# Mutating a minibinder against a NIPSNAP domain-containing protein

The target is a NIPSNAP domain-containing protein from Pseudomonadota.

Target sequence: MILDERTYSIEPAHVGTYLDLYVDEGMAIQVSHLGTLVGWFTQDIGAVNDVVHIWQYDDLADRQRRRAAMEADPAWQAFRAKAAPLVQAMRSRILKPTWFSPLGGTGLRP

Starting binder sequence: GYKKMLVAYSKKEGKYYFYDPETKYQYKVLLEEEGVVEVLMRPSTLEEFKEEVSDLEVEEENIPKEFVANIQP

A model of the two together, with the target as the first chain:
Amino acid sequence: MILDERTYSIEPAHVGTYLDLYVDEGMAIQVSHLGTLVGWFTQDIGAVNDVVHIWQYDDLADRQRRRAAMEADPAWQAFRAKAAPLVQAMRSRILKPTWFSPLGGTGLRP
Amino acid sequence: GYKKMLVAYSKKEGKYYFYDPETKYQYKVLLEEEGVVEVLMRPSTLEEFKEEVSDLEVEEENIPKEFVANIQP
Repeated sequence: MILDERTYSIEPAHVGTYLDLYVDEGMAIQVSHLGTLVGWFTQDIGAVNDVVHIWQYDDLADRQRRRAAMEADPAWQAFRAKAAPLVQAMRSRILKPTWFSPLGGTGLRP
Repeated sequence: GYKKMLVAYSKKEGKYYFYDPETKYQYKVLLEEEGVVEVLMRPSTLEEFKEEVSDLEVEEENIPKEFVANIQP
């Protein structure tokens, strides 16, 4: 099990607009392809125009397969055409749980 | 599969730039190692991209679709 932690930097004063657009037009499409949304957050302190969303996959091959299917979906492409102009930057980090993690941890020290 | 993109490498920054003429998106890849990806991306015209990388050598490359999918929102 792996996590994909995605951070998008949204145009100032447009975080609310982005959230409304995603919930209304993008979220259901994305979940239908990617499967498990762990959480979706706004950044309250620091880079206050950033949003963070975390996805769970079996492995990198599962992530690649699911993302490729999403990228081929015209409905997703239509959403992205509206939403991507609001995104100034993106970061994606692939995480593996530690043995002690409440999420995905085995409980068995390596 | 492959996708044709414009690619430029900045030795000064140690970073790759990509332009997708089909979607009209520009990407600056800050880090790409074994599933760790840091990308700055925005909508861009070809002229805006060429201006951004005006001091770099730009080449057309066939980029694996798996890589392209990894750098998109």

All structures here are modeled, and every effect on binding is a prediction rather than a measurement.

## V39→W + A69→E

Binder V39, in strand 4, rests against target M90 and shares a backbone hydrogen bond with it. Binder A69, in helix 2, touches target E71.

The calculation disfavors this variant relative to the start. It has no reliable docked position. Tryptophan may crowd the strand pairing, or glutamate may repel target E71.

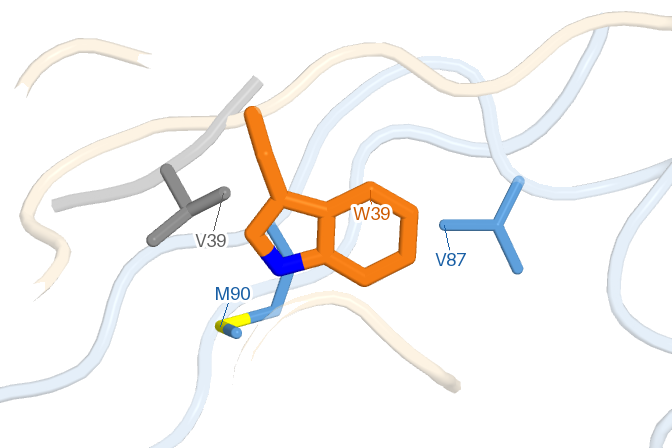
V39→W beside target V87 and M90, with the old side chain gray, the new one orange and target residues blue. Only one of the repeated predictions is pictured each time, with dashes for its possible hydrogen bonds; some don't hold up in repeat predictions, and the text doesn't count them.

## V36→Q + P43→R + N70→Q

In binder strand 4, V36 grazes target S92 and I94, while P43 has no stable contact. Binder N70, in helix 2, hydrogen-bonds to target R63.

Computed binding goes up, and all three mutations carry forward. R43 forms a salt bridge with target E11, lies against P85 and hydrogen-bonds to the target backbone at A84, P85 and Q88. Q70 bonds to target R63 and Q64, whereas Q36 stays peripheral. Binder Y25 also gains a bond to the backbone of target A84. The longer polar side chains at 43 and 70 plausibly help, though neither is isolated.

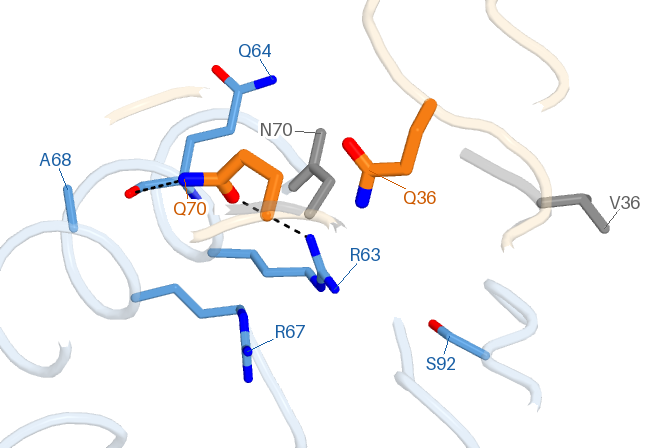
N70→Q and V36→Q with target R63, Q64, R67, A68 and S92.

## R43→L + Q70→F

Hydrophobic side chains replace binder R43, the partner of target E11, and binder Q70, which bonds to target R63 and Q64.

The variant scores below the best design so far, and its placement is uncertain. Neither new side chain can form hydrogen bonds or salt bridges, so lost polar contacts are a likely cause.

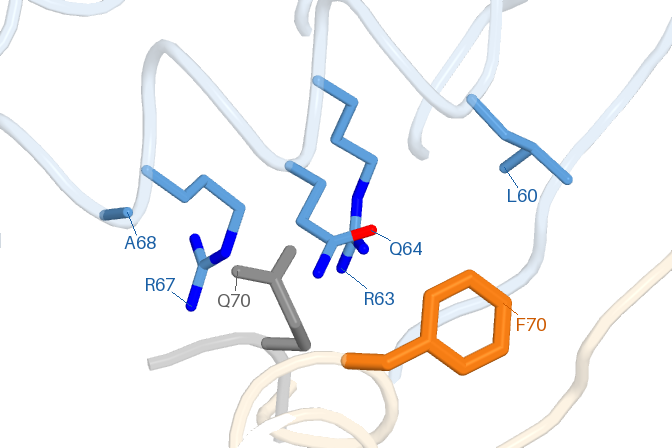
Q70→F with target L60, R63, Q64, R67 and A68.

## Q70→W

Binder Q70 now changes alone, at its helix 2 contact with target R63 and Q64.

The result is a poorer predicted binder, with no dependable model of the complex. This polar stretch of target helix probably accommodates a slender amide better than a bulky ring.

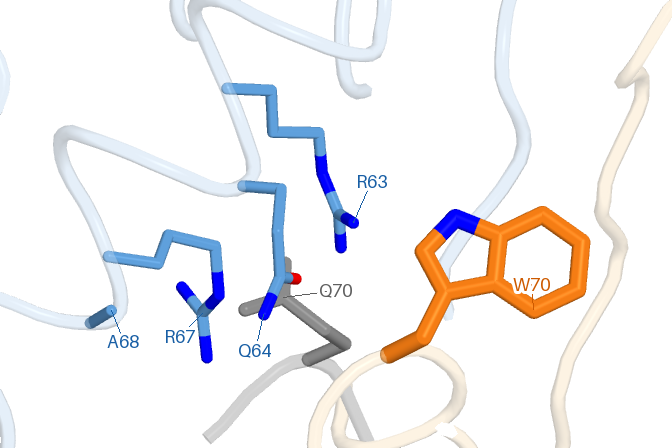
Q70→W with target R63, Q64, R67 and A68.

## Y25→V + Q72→E + P73→Y

Binder Y25, in strand 3, contacts target A84. In the binder's tail, Q72 hydrogen-bonds to target R6, R67 and R80, and P73 rests on target Y8 and M90.

Computed binding goes down, and the binder cannot be placed reliably. Tyrosine may fit poorly in the space proline fills, but any of the three mutations could be responsible.

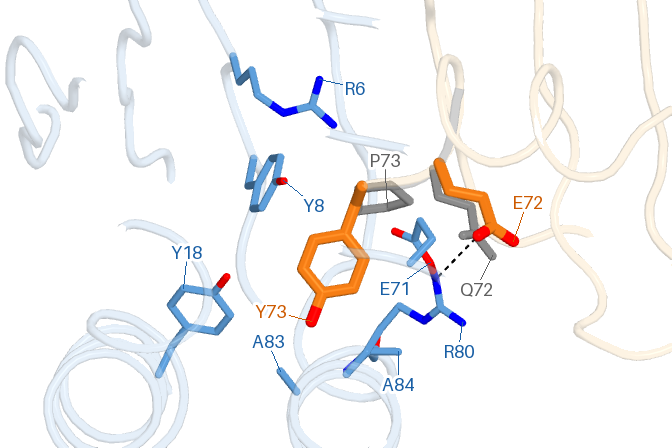
P73→Y and Q72→E among target residues including R6, Y8, E71 and R80.

## M41→W

Binder M41, in strand 4, lies against target A89 and M90 and pairs with the latter's backbone.

The calculation favors tryptophan, which joins the best design so far. W41 keeps those contacts and also reaches target V87. Binder Y25 loses contact with target A84, and binder R43 loses its backbone bond to target Q88. Broader coverage of the hydrophobic patch apparently outweighs these losses.

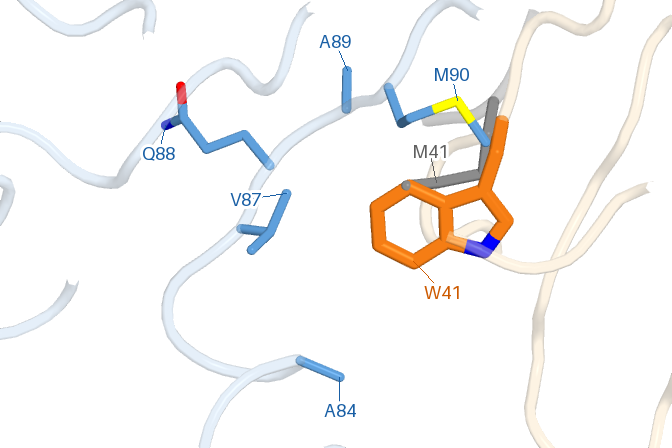
M41→W with target A84, V87, Q88, A89 and M90.

## E34→M + V39→W + W41→I

Binder loop residue E34 only brushes target L60 and Q64. In strand 4, V39 now pairs with the backbone of target S92, and W41 covers target V87, A89 and M90.

This variant scores far below the best design so far and yields no trustworthy binding geometry. Isoleucine may leave the patch partly uncovered, and W39 may again be too bulky, but their effects cannot be separated.

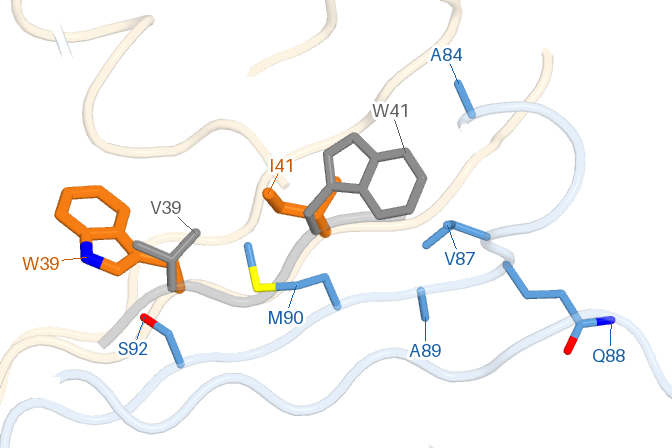
W41→I and V39→W near target residues including V87, A89, M90 and S92.

## E34→G + V37→D

Binder E34 sits at the fringe of target L60 and Q64. Binder V37, in strand 4, shares a backbone hydrogen bond with target I94.

The pair is disfavored by the calculation. Both positions keep their contacts, and binder R43 even gains a bond to the backbone of target P85, so contacts do not explain the decline. Aspartate's low strand propensity or glycine's flexibility might contribute.

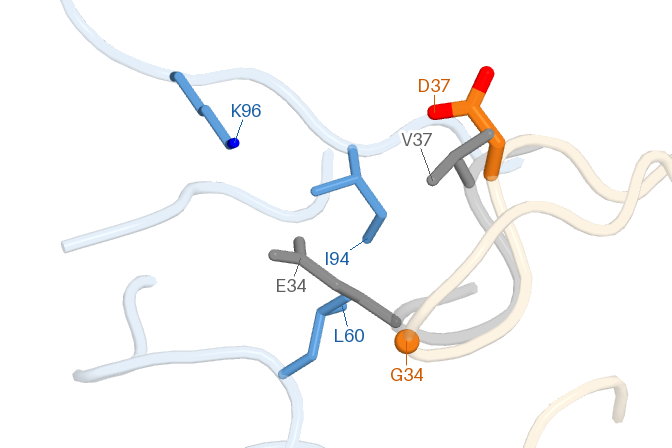
V37→D and E34→G with target L60, I94 and K96.

## N62→E

Binder N62 lies in strand 5 and has no lasting contact with the target.

Computed binding is essentially unchanged, and the mutation is not kept. Glutamate finds no partner either, which probably explains why the added charge matters little.

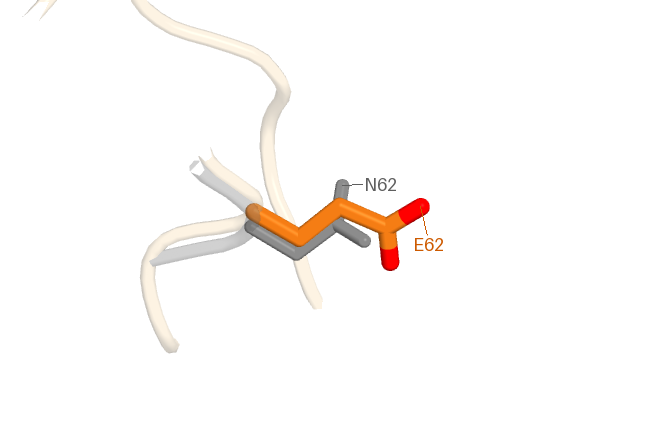
N62→E, with no target residue near enough to draw.

## V58→Y

Binder V58 occupies a loop and does not consistently touch the target.

The variant scores about level with the best design so far, so valine stays. Tyrosine also makes no stable contact, suggesting that its ring has nothing to engage.

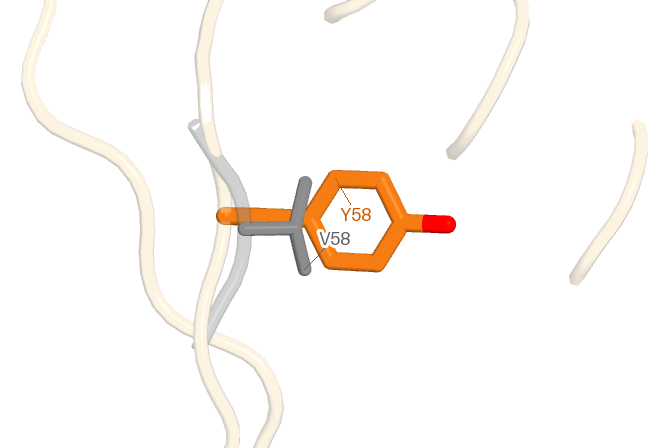
V58→Y, with no target residue within drawing range.

## R42→T

Binder R42, in strand 4, rests against target A89.

Threonine gives a better predicted binder and carries forward. It touches the same residue, so the contacts offer no explanation. Its branched side chain may stabilize the strand, and removing a positive charge may suit this arginine-rich target surface.

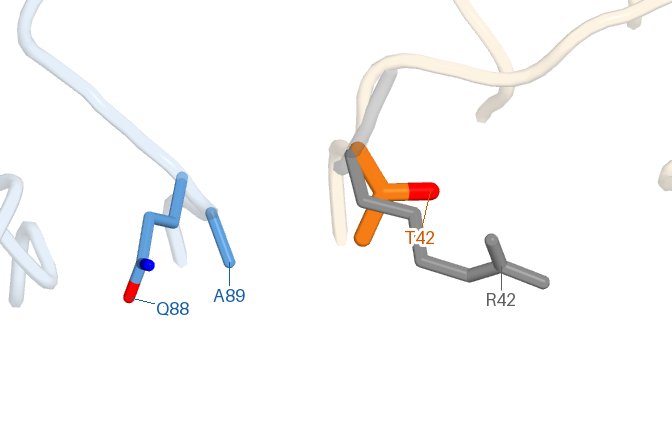
R42→T beside target Q88 and A89.

## Q70→M + Q72→M + P73→A

Binder Q70 hydrogen-bonds to target R63 and Q64. Binder Q72 bonds through its backbone to target R6 and R67 and lies against E71 and R80, while binder P73 touches target M90.

Computed binding goes down sharply, leaving no credible docked arrangement. Removing the amides and the rigid proline together probably costs both hydrogen bonding and the shape of the tail.

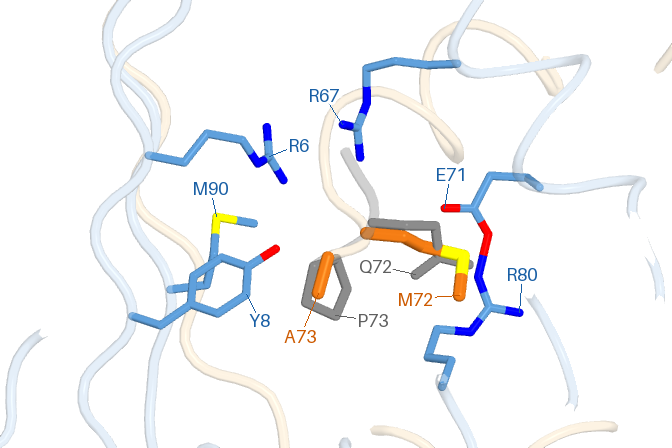
P73→A and Q72→M with target R6, Y8, R67, E71, R80 and M90.

## Q36→V + N62→E

Binder Q36, which skims target L60, R63 and I94, returns to its starting valine. Binder N62 still has no stable target contact.

This variant scores above the best design so far, and both mutations are kept. V36 only grazes target L60 and I94, and E62 remains unengaged. Binder A69 gains contact with target A68, while binder Q70 loses some hydrogen bonding to target R63 and Q64. Since N62→E alone is neutral in an earlier design, valine is the likelier contributor, perhaps through its preference for strands.

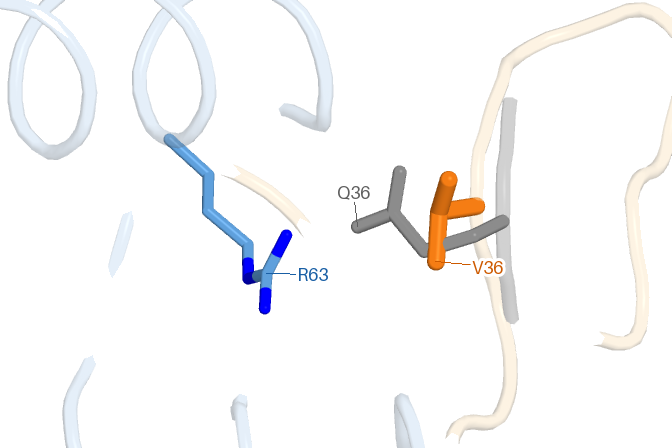
Q36→V near target R63.

## E38→H + W41→I

In binder strand 4, E38 lightly touches target S92 and R93, and W41 covers target V87, A89 and M90.

The calculation strongly disfavors the variant and cannot settle on a bound position. Both variants containing W41→I fare much worse, which points to the large ring as important, although this mutation is never tested alone.

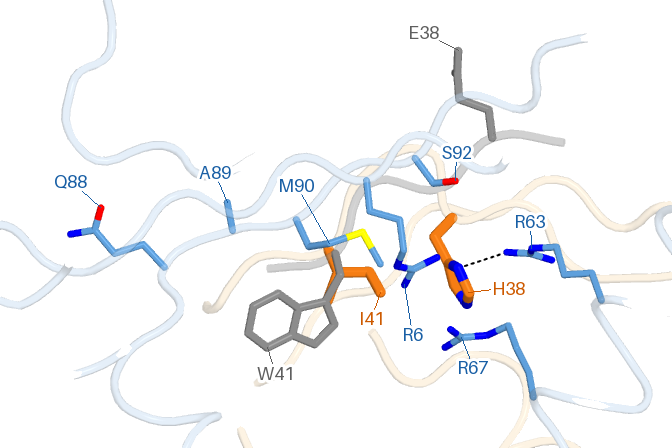
W41→I and E38→H among target residues including Q88, A89, M90 and S92.

## V39→H + P73→D

Binder V39 pairs with the backbone of target S92, and the binder's terminal P73 rests on target M90.

The result is a much poorer predicted binder. H39 keeps the pairing and presses against target M90 and S92. D73 bonds to target R6 and forms a salt bridge with R67, but sits near the negatively charged target E71. Binder E38 gains a salt bridge with target R91, while binder A69 loses its contacts with target R67, A68 and E71. Charge repulsion and a loosened helix 2 may outweigh the new salt bridges.

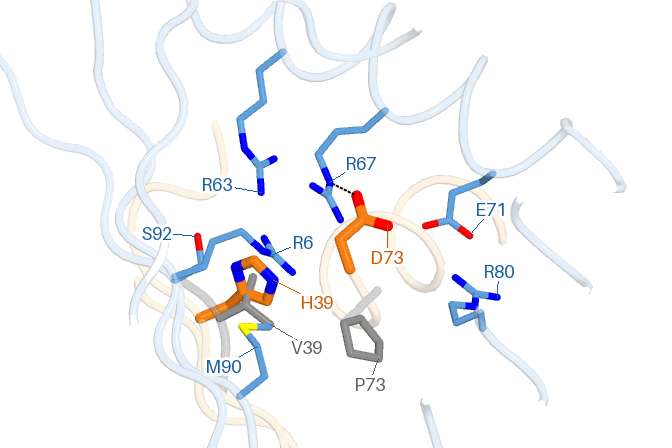
P73→D and V39→H with target residues including R6, R67, E71, M90 and S92.

## A69→V

Binder A69, in helix 2, nestles against target A68 and E71, and its backbone hydrogen-bonds to target R67.

Valine scores below alanine and is not kept. It touches the same target residues but loses the hydrogen bond. Binder E66 gains a bond to target Q64, while binder T42, Q70 and Q72 lose packing against target A89, Q64 and E71, respectively. The added bulk probably nudges the helix out of place.

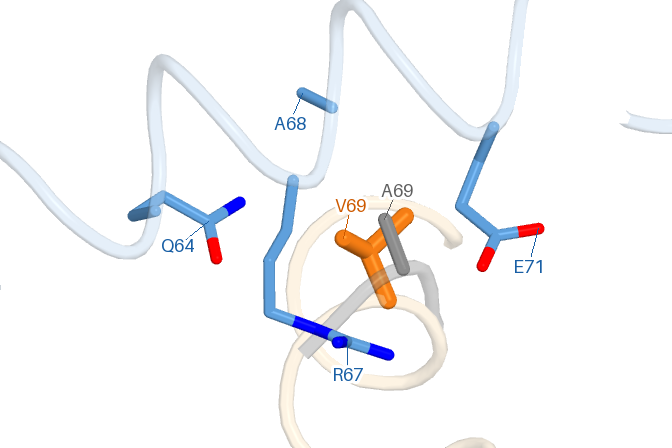
A69→V with target Q64, R67, A68 and E71.

## Final design: M41→W + R42→T + P43→R + N62→E + N70→Q

The best design overall comes from the Q36→V + N62→E variant. It is a far better predicted binder than the start, and its interface is modeled with confidence.

Final binder sequence: GYKKMLVAYSKKEGKYYFYDPETKYQYKVLLEEEGVVEVLWTRSTLEEFKEEVSDLEVEEEEIPKEFVAQIQP

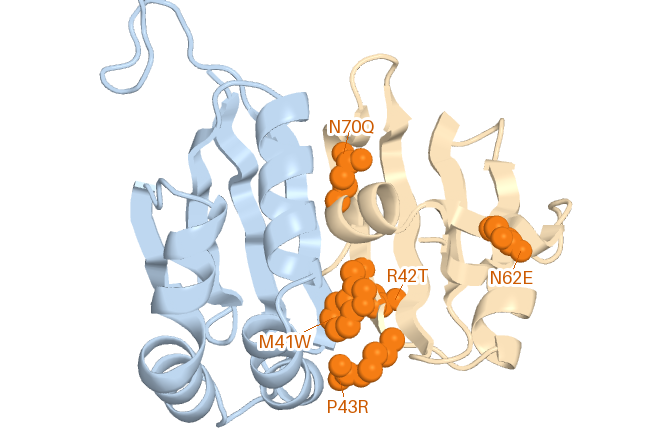
The whole final complex, with the target pale blue, the binder pale orange and side chains that differ from the start as orange spheres.

## What this target wants from a binder

The predictions favor a binder strand whose positions 37, 39 and 41 pair with the backbone of target I94, S92 and M90. Single mutations support tryptophan at 41, covering target V87, A89 and M90, and threonine at 42. Evidence for valine at binder 36, 37 and 39 comes only from combined mutations. The same holds for arginine at 43, which ends up bonding to the backbone of target A84 and V87.

In the binder's helix 2 and tail, the predictions favor a small alanine at 69 and a glutamine at 70 that hydrogen-bonds to target R63 and Q64. They also favor keeping binder Q72, whose backbone meets target R6 and R67, and binder P73, which touches target M90.

The calculations argue against extra bulk at binder 69 and aromatic rings at 70. With less certainty, they disfavor rings at 39, isoleucine at 41, aspartate at 37 and an acidic side chain near target E71.